Redesigning a minibinder for a mannanase CBM6 domain

The target is the CBM6 domain of mannan endo-1,4-beta-mannosidase from Thermothelomyces thermophilus.

Target sequence: TTYEAEDAILSGTTVDTAQEGYTGSGYVTGFDEASDKITFEVESEATKLYDLSIRIAAIYGDKHTTVVLNGGASSDVSFPAGDTWVDVPAGQVLLNEGANTIEIVSNWGWYLVDSITLT

Starting binder sequence: GKLTLEEVYDMAHAAAMYQLDHAPSLDEALREVRRFFRRLRRRLRRNGQEELLGHVDQMETYWIKTVQRKWPRHLAAREARAAQ

Computed backbone of the complex, before any changes:
């Protein structure tokens, strides 16, 4: 299941369309200070592990983000530099049956986020 | 010396965030951000790094928009701190 970043809850971040290649109606940019983040509200049929991937572009060098699951467990994910959109494996997440949140939180660097995918 | 694209981005980020936290007005913040980019272009040309100028143009467009977007929240935070 793929969740578009521009449809998520944005805090300090914003939707943009200047960089071509995004899916849907846009992508999210504006990861410039510690309070800047995206919050995805995701549903699961059961408590189980999913593989998380994040579709990004990091045109100004290798970057990092912090991924926070359900307001608790966090991990750092490296975004490789490149001038194109790539799907980055972000590890496994244990989702609860029902509602969950996955946050992509500004860490350092400028990067664009198009979507996340849970499989 | 010569600059990497990442160093250029980091310098621009620092310059813009400084203005959000310190400039006396939005107009002055934007003027100083544009001045930063003018000086940066001059440095890159002097270093023979004209290949980076397209990226610098994109960065300036981004930071002008971003300073405008973030200004009200940063100003409110500055005013709240001053009231303590």
């Amino acid at each position: 299941t793929t969740y578009e970043a521009e449809d998520a809850i944005l805090s300090g971040t914003t939707v943009d369309t200047a960089q071509e290649g995004y899916t849907g109606s846009g992508y999210v940019t504006g990861f410039d200070e510690a309070s800047d983040k995206i919050t995805f509200e995701v549903e699961s049929e059961a408590t189980k592990l999913y593989d998380l991937s994040i579709r990004i572009a990091a045109i100004y060098g290798d970057k990092h983000t912090t991924v926070v699951l359900n307001g608790g467990a966090s991990s750092d994910v490296s975004f490789p530099a490149g001038d194109t959109w790539v799907d980055v494996p972000a590890g496994q997440v244990l989702l609860n049956e029902g509602a969950n949140t996955i946050e992509i939180v500004s860490n350092w660097g400028w990067y664009l986020v198009d979507s996340i995918t849970l499989t | 010396g010569k600059l990497t694209l990442e160093e250029v981005y980091d310098m621009a980020h620092a310059a813009a965030m400084y203005q959000l936290d310190h400039a006396p007005s939005l107009d002055e913040a934007l003027r100083e951000v544009r001045r930063f980019f003018r000086r940066l272009r001059r440095r890159l040309r002097r270093n023979g790094q004209e290949e980076l100028l397209g990226h610098v143009d994109q960065m300036e467009t981004y930071w002008i928009k971003t300073v405008q977007r973030k200004w009200p929240r940063h100003l409110a935070a500055r005013e709240a701190r001053a009231a303590q």

All structures and outcomes here are computed predictions, not laboratory measurements.

Round 1 makes the change Met17Arg in helix 1 of the binder, and the result ranks lower than the starting design, which is the baseline. Methionine rests against target Glu33, whereas arginine leaves it and hydrogen-bonds to the backbone of target Asp32. Although both neighbors are acidic, no salt bridge forms, so the new charge probably does little to repay the lost packing.

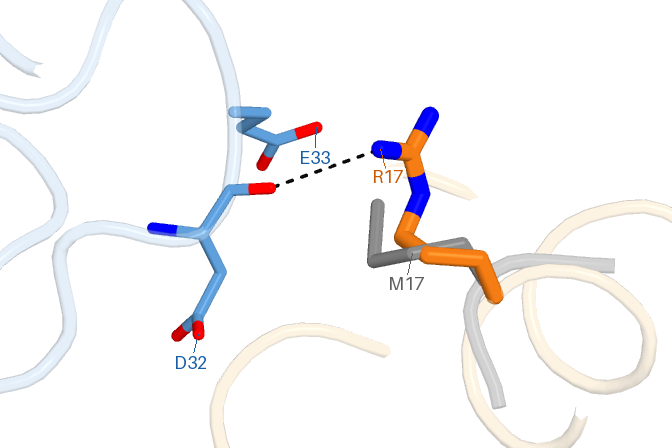
Met17Arg beside target Asp32 and Glu33, with the old side chain in gray, the new one in orange and target residues in blue. Each close-up shows one of several predicted models, with close polar atoms joined by dashes; the discussion ignores those that don't recur across predictions.

Round 2 combines Met17Arg with Arg73Ser, and the calculation disfavors the pair. Arg17 makes the same exchange as before, while position 73, in helix 3, has no lasting contact with the target as either residue. Removing that arginine does not rescue the design.

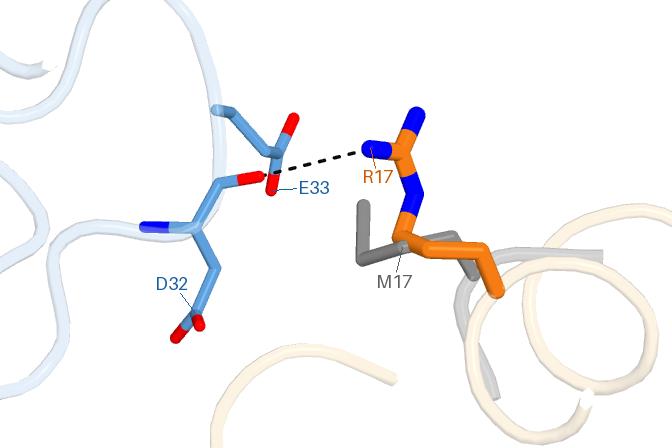
Met17Arg in round 2, with target Asp32 and Glu33.

In round 3, Met59Val in helix 3 leaves the ranking about the same. The shorter, branched side chain lies against target Trp110 instead of target Tyr60, and binder Leu5 also loses touch with Tyr60. New packing on one aromatic ring may offset the loss on the other. Methionine stays.

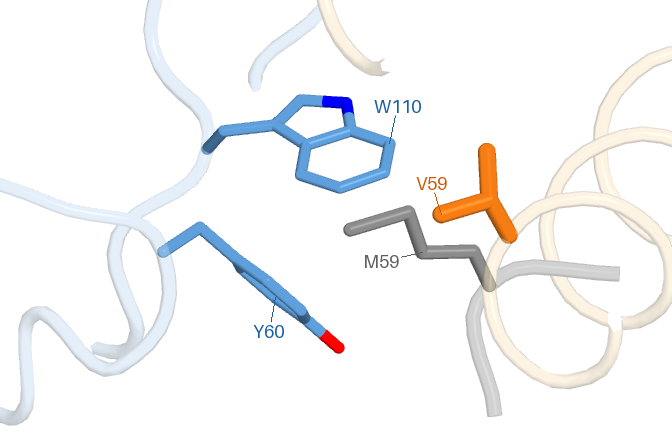
Met59Val with target Tyr60 and Trp110.

Round 4 tries Arg69Asn in helix 3, and the predicted effect is negative. Arginine lies against target Thr14 and hydrogen-bonds to the backbone of target Gly12. Asparagine can also donate hydrogen bonds, but it only grazes Thr14, which suggests that this site requires reach as well as polarity.

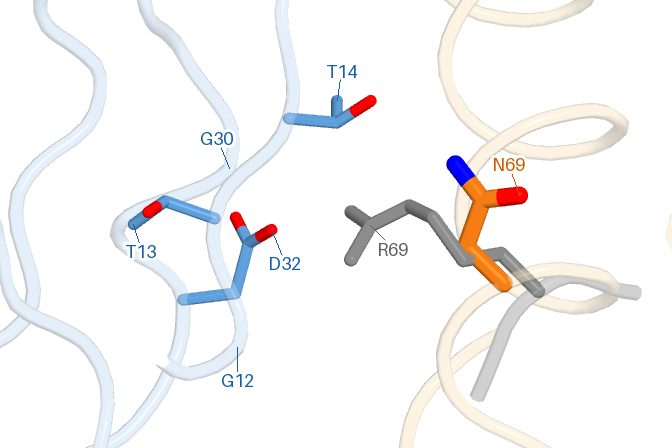
Arg69Asn near target Gly12, Thr13 and Thr14.

Round 5 pairs Glu6Asn with Tyr9His in helix 1 and ranks level with the baseline. Where Glu6 only skims the target, Asn6 forms a backbone hydrogen bond with its Tyr60, sits against Gly61 and hydrogen-bonds to Lys63. His9 keeps tyrosine's packing on target Tyr60 and Trp110, extends it to Trp108 and Gly109, and bonds to Lys63 and the Trp110 backbone. The added contacts bring no clear gain, perhaps because burying polar groups costs them their bonds to water. Neither change is kept.

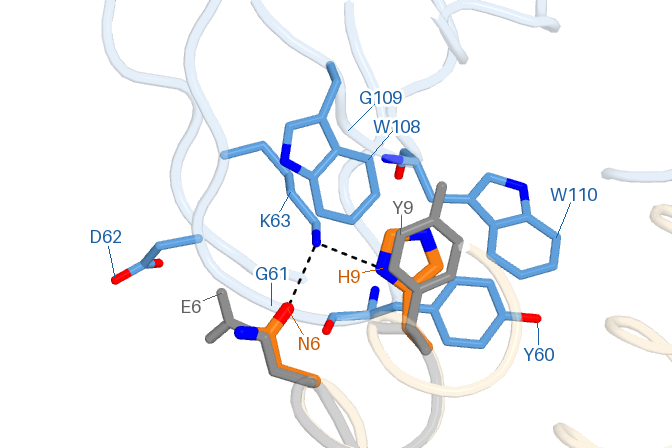
Glu6Asn and Tyr9His with target Tyr60 to Lys63 and Trp108 to Trp110.

Round 6 introduces Tyr62Trp and Arg69Gln in helix 3, which together are computed to be strongly unfavorable. In the baseline, Tyr62 hydrogen-bonds to target Asp32 and fits against both it and target Trp110. The variant cannot be placed reliably on the target, so its contacts are unknown. Tryptophan may be too bulky and glutamine too short, but their effects cannot be separated.

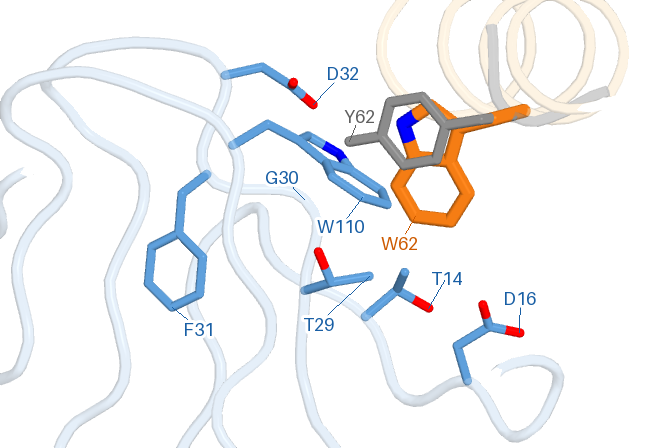
Tyr62Trp among target residues including Asp16, Asp32 and Trp110.

Round 7 tests Tyr9His alone, with an essentially neutral result. Histidine preserves the packing against target Tyr60 and Trp110 and adds a hydrogen bond to the latter, while binder Tyr62 loses its contact with that tryptophan. Either ring seems to serve at position 9, and tyrosine remains.

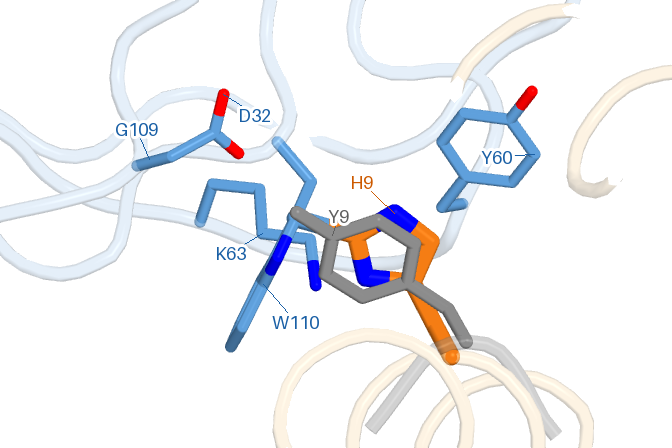
Tyr9His near target Tyr60, Lys63 and Trp110.

With Met17Phe and Tyr62His, round 8 ranks lower. Phe17 covers target Asp32 as well as Glu33. His62 retains the hydrogen bond to target Asp32 and the contact with Trp110 but no longer packs against the aspartate, and binder Arg69 comes away from target Thr14. These losses could explain the decline, although neither change is tested alone.

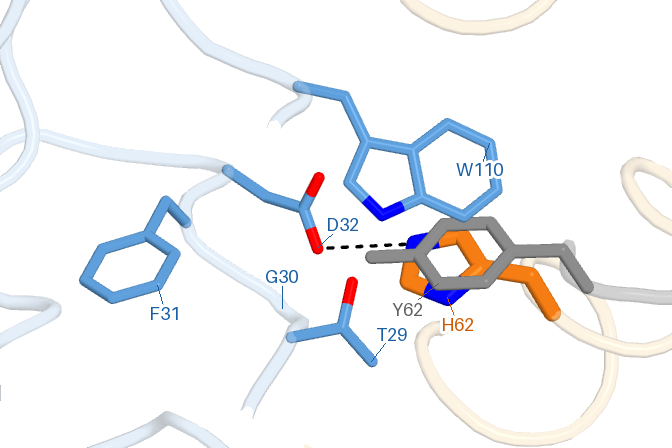
Tyr62His near target Phe31, Asp32 and Trp110.

Round 9 joins Tyr9Met to Met17Phe, and the calculation favors the combination. Met9 takes over tyrosine's contacts with target Tyr60 and Trp110, where a flexible, sulfur-containing chain can adapt to aromatic faces. Phe17 again spreads over target Asp32 and Glu33, and binder Lys70 gains packing against Glu33. A closer fit is a plausible cause, with the credit belonging to the pair. Both changes enter the baseline.

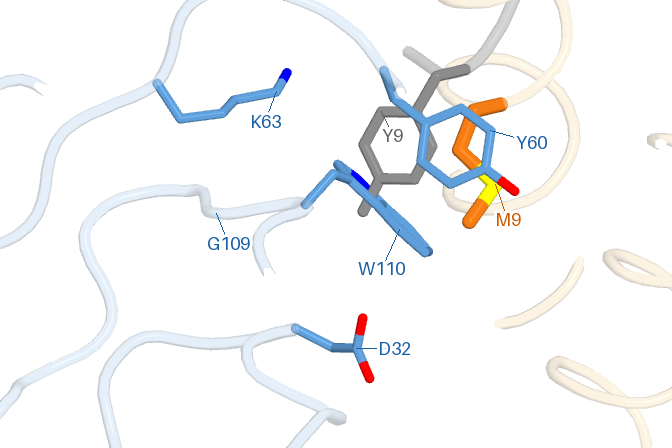
Tyr9Met near target Tyr60, Gly109 and Trp110.

In round 10, Tyr62Asp has a positive predicted effect. The binder's new aspartate gives up tyrosine's contacts with target Asp32, stays against Trp110 and hydrogen-bonds to Tyr60. Further along helix 3, binder His55 gains hydrogen bonds to target Asp83 and the Ile59 backbone, and binder Gln58 gains one to target Gln19. The smaller residue may let the helix settle into these interactions, outweighing the like charge of nearby target Asp16. The change is carried forward.

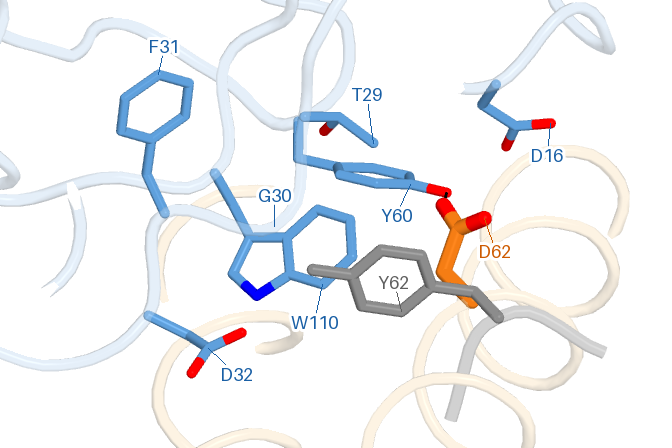
Tyr62Asp with target Asp16, Asp32, Tyr60 and Trp110.

Round 11 makes Trp63Tyr in helix 3, and the ranking hardly moves. Tyrosine contacts target Asp32 and Trp110 as tryptophan does and adds a hydrogen bond to Asp32, but binder Arg69 loses its salt bridge to that residue. The polar interactions appear to be traded evenly, and the baseline stands.

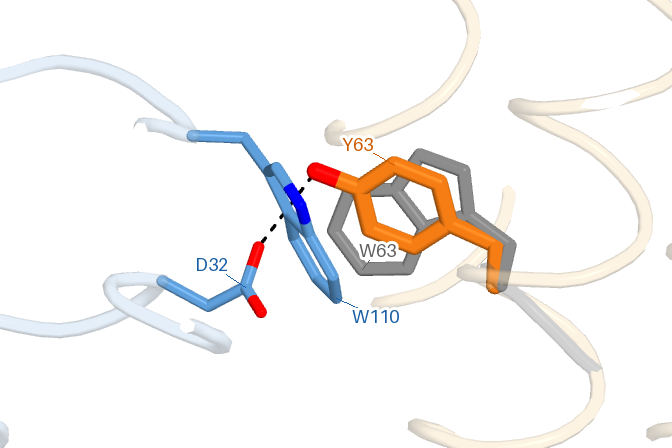
Trp63Tyr with target Asp32 and Trp110.

Gln58Lys, in round 12, is neither favored nor disfavored. Lysine loses the hydrogen bond to target Gln19, keeps the backbone hydrogen bond to target Tyr60 and lays its long chain against that residue. The bond to Gln19 therefore seems replaceable, though glutamine is retained.

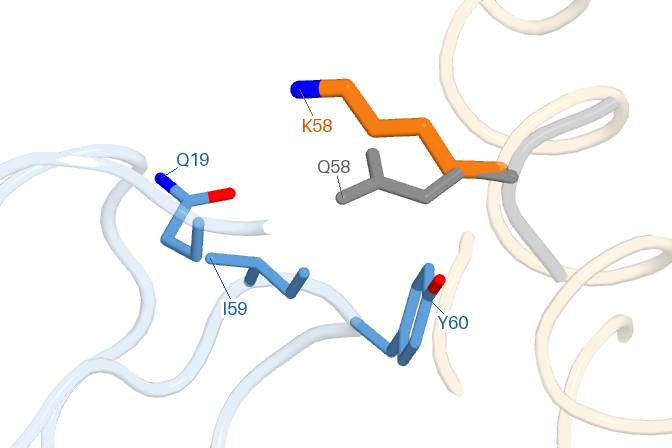
Gln58Lys with target Gln19, Ile59 and Tyr60.

Round 13 combines Gln58Tyr and Trp63Leu and ranks far lower. Tyr58 merely brushes the target, losing the hydrogen bonds to its Gln19 and Tyr60. Leu63 still reaches target Trp110 but no longer Asp32. In addition, binder His55 loses its packing on target Tyr60, and binder Asp62 its packing on target Trp110. Despite some new contacts, helix 3 seems less well seated, and either change could be responsible.

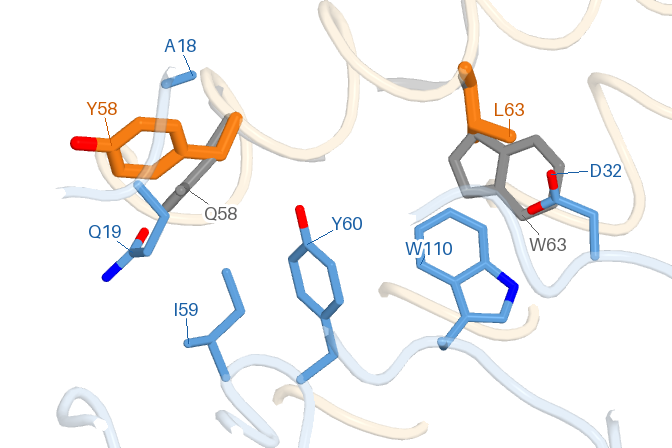
Gln58Tyr and Trp63Leu with target Gln19, Asp32, Tyr60 and Trp110.

Round 14 brings Met9His and Trp63Phe, a pair computed to be slightly unfavorable. His9 keeps the packing on target Tyr60 and Trp110 and adds a hydrogen bond to target Lys63. Binder Phe63, however, leaves Trp110 and scarcely reaches target Asp32, and binder Lys65 loses a salt bridge to target Asp16. The new hydrogen bonds, here and in helix 3, apparently fall just short of compensating.

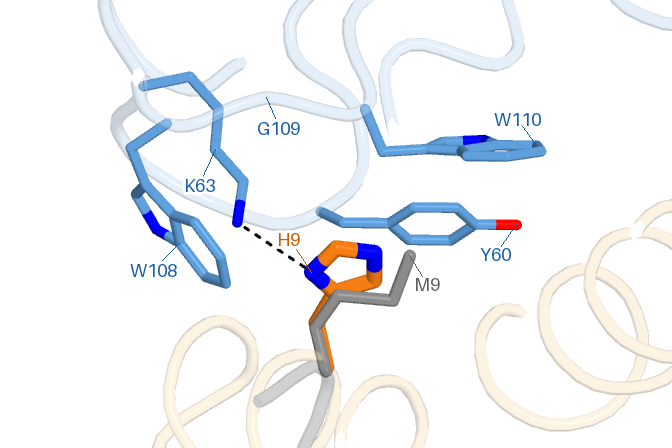
Met9His near target Tyr60, Lys63 and Trp110.

In round 15, Arg73Lys has no appreciable predicted effect. In the current baseline Arg73 forms a salt bridge with target Glu33, whereas lysine only grazes target Ser35. That bridge seems dispensable, possibly because binder Lys70 already pairs with Glu33. Arginine stays.

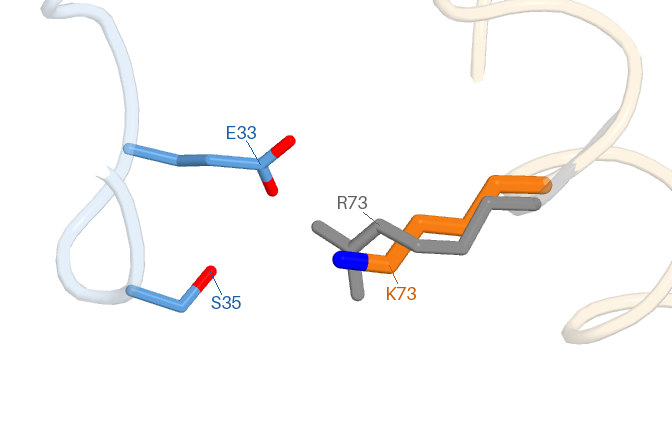
Arg73Lys with target Glu33 and Ser35.

Round 16 makes Gln58Gly and Lys70Arg, and the calculation strongly disfavors them. Arg70 preserves lysine's salt bridges to target Asp32, Glu33 and Asp36 and adds hydrogen bonds to the backbone of target Gly12 and Gly30. Gly58 keeps the backbone bond to target Tyr60 but cannot reach Gln19, and binder His55 loses its hold on target Ile59 and Tyr60. Glycine tends to destabilize helices and may loosen this part of helix 3, although a cost from the larger arginine cannot be excluded.

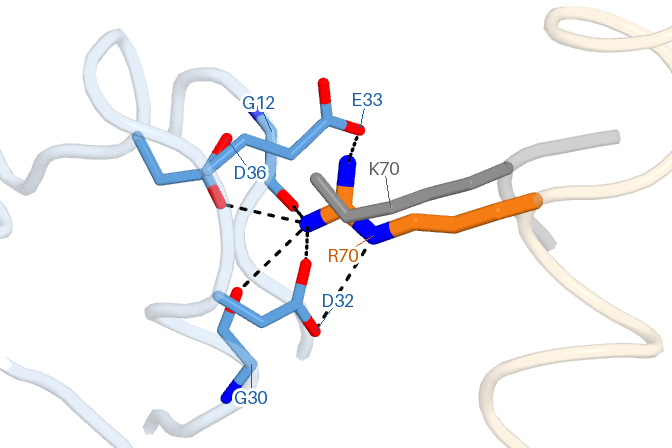
Lys70Arg with target Gly12, Gly30, Asp32, Glu33 and Asp36.

Round 17 pairs Glu6Asn with Trp63Phe and ranks slightly higher. Glu6 now lies against target Gly61 and bonds to the backbone of target Asp62, close to that residue's negative charge. Asparagine keeps both contacts, removes the like charge and adds a hydrogen bond to target Lys63. Binder Phe63 holds on to target Trp110, although both it and binder Lys70 lose target Asp32. Relief of repulsion may contribute, but Glu6Asn brings no gain alongside Tyr9His in round 5, and neither change is isolated. Both are kept.

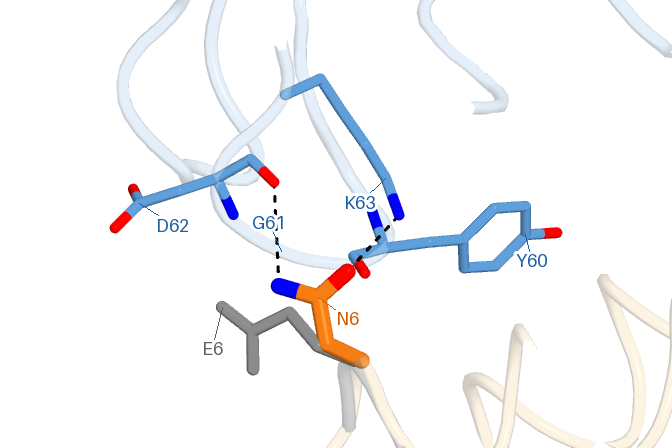
Glu6Asn beside target Tyr60, Gly61, Asp62 and Lys63.

The best design carries Glu6Asn, Tyr9Met, Met17Phe, Tyr62Asp and Trp63Phe. It ranks far higher than the starting design, and its interface is predicted with confidence.

Final binder sequence: GKLTLNEVMDMAHAAAFYQLDHAPSLDEALREVRRFFRRLRRRLRRNGQEELLGHVDQMETDFIKTVQRKWPRHLAAREARAAQ

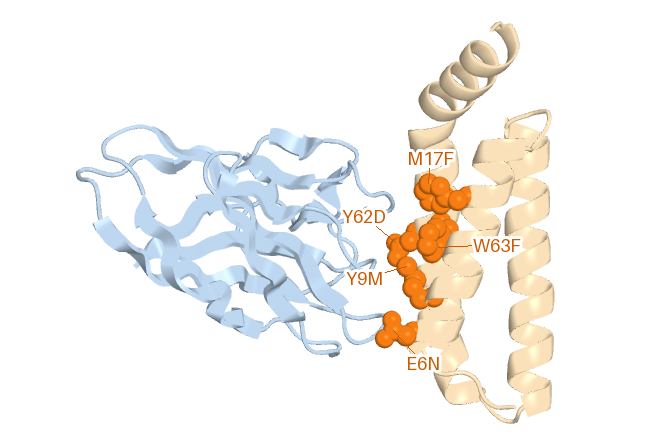
The whole final complex, with the target in pale blue, the binder in pale orange and side chains that differ from the start as orange spheres.

The predictions favor a binder that covers the target's Tyr60 and Trp110 with largely nonpolar side chains. Binder Leu5 and Met59 meet the tyrosine, Met9 spans both rings, and an aromatic residue at 63 meets the tryptophan. At binder position 62, a small aspartate that hydrogen-bonds to Tyr60 is preferred to tyrosine. Phenylalanine at 17, favored together with Met9, covers target Asp32 and Glu33.

Around this center, the favored side chains are polar. Neutral Asn6 suits the target's Gly61 to Lys63 stretch, while binder His13, His55, Gln58, Thr66 and His74 supply hydrogen bonds. Long basic residues face the target's acids: Lys65 pairs with Asp16, Lys70 with Glu33 and Asp36, and Arg69 with Asp32 while also reaching target Gly12 and Thr14.

The calculations argue against arginine at binder position 17 and a short side chain at 69. Tryptophan or histidine at 62, tyrosine or glycine at 58, leucine at 63 and arginine at 70 also warrant caution, though each is disfavored only as part of a pair. Extra hydrogen bonds alone are a poor guide to predicted affinity, since several designs gain them and rank no higher.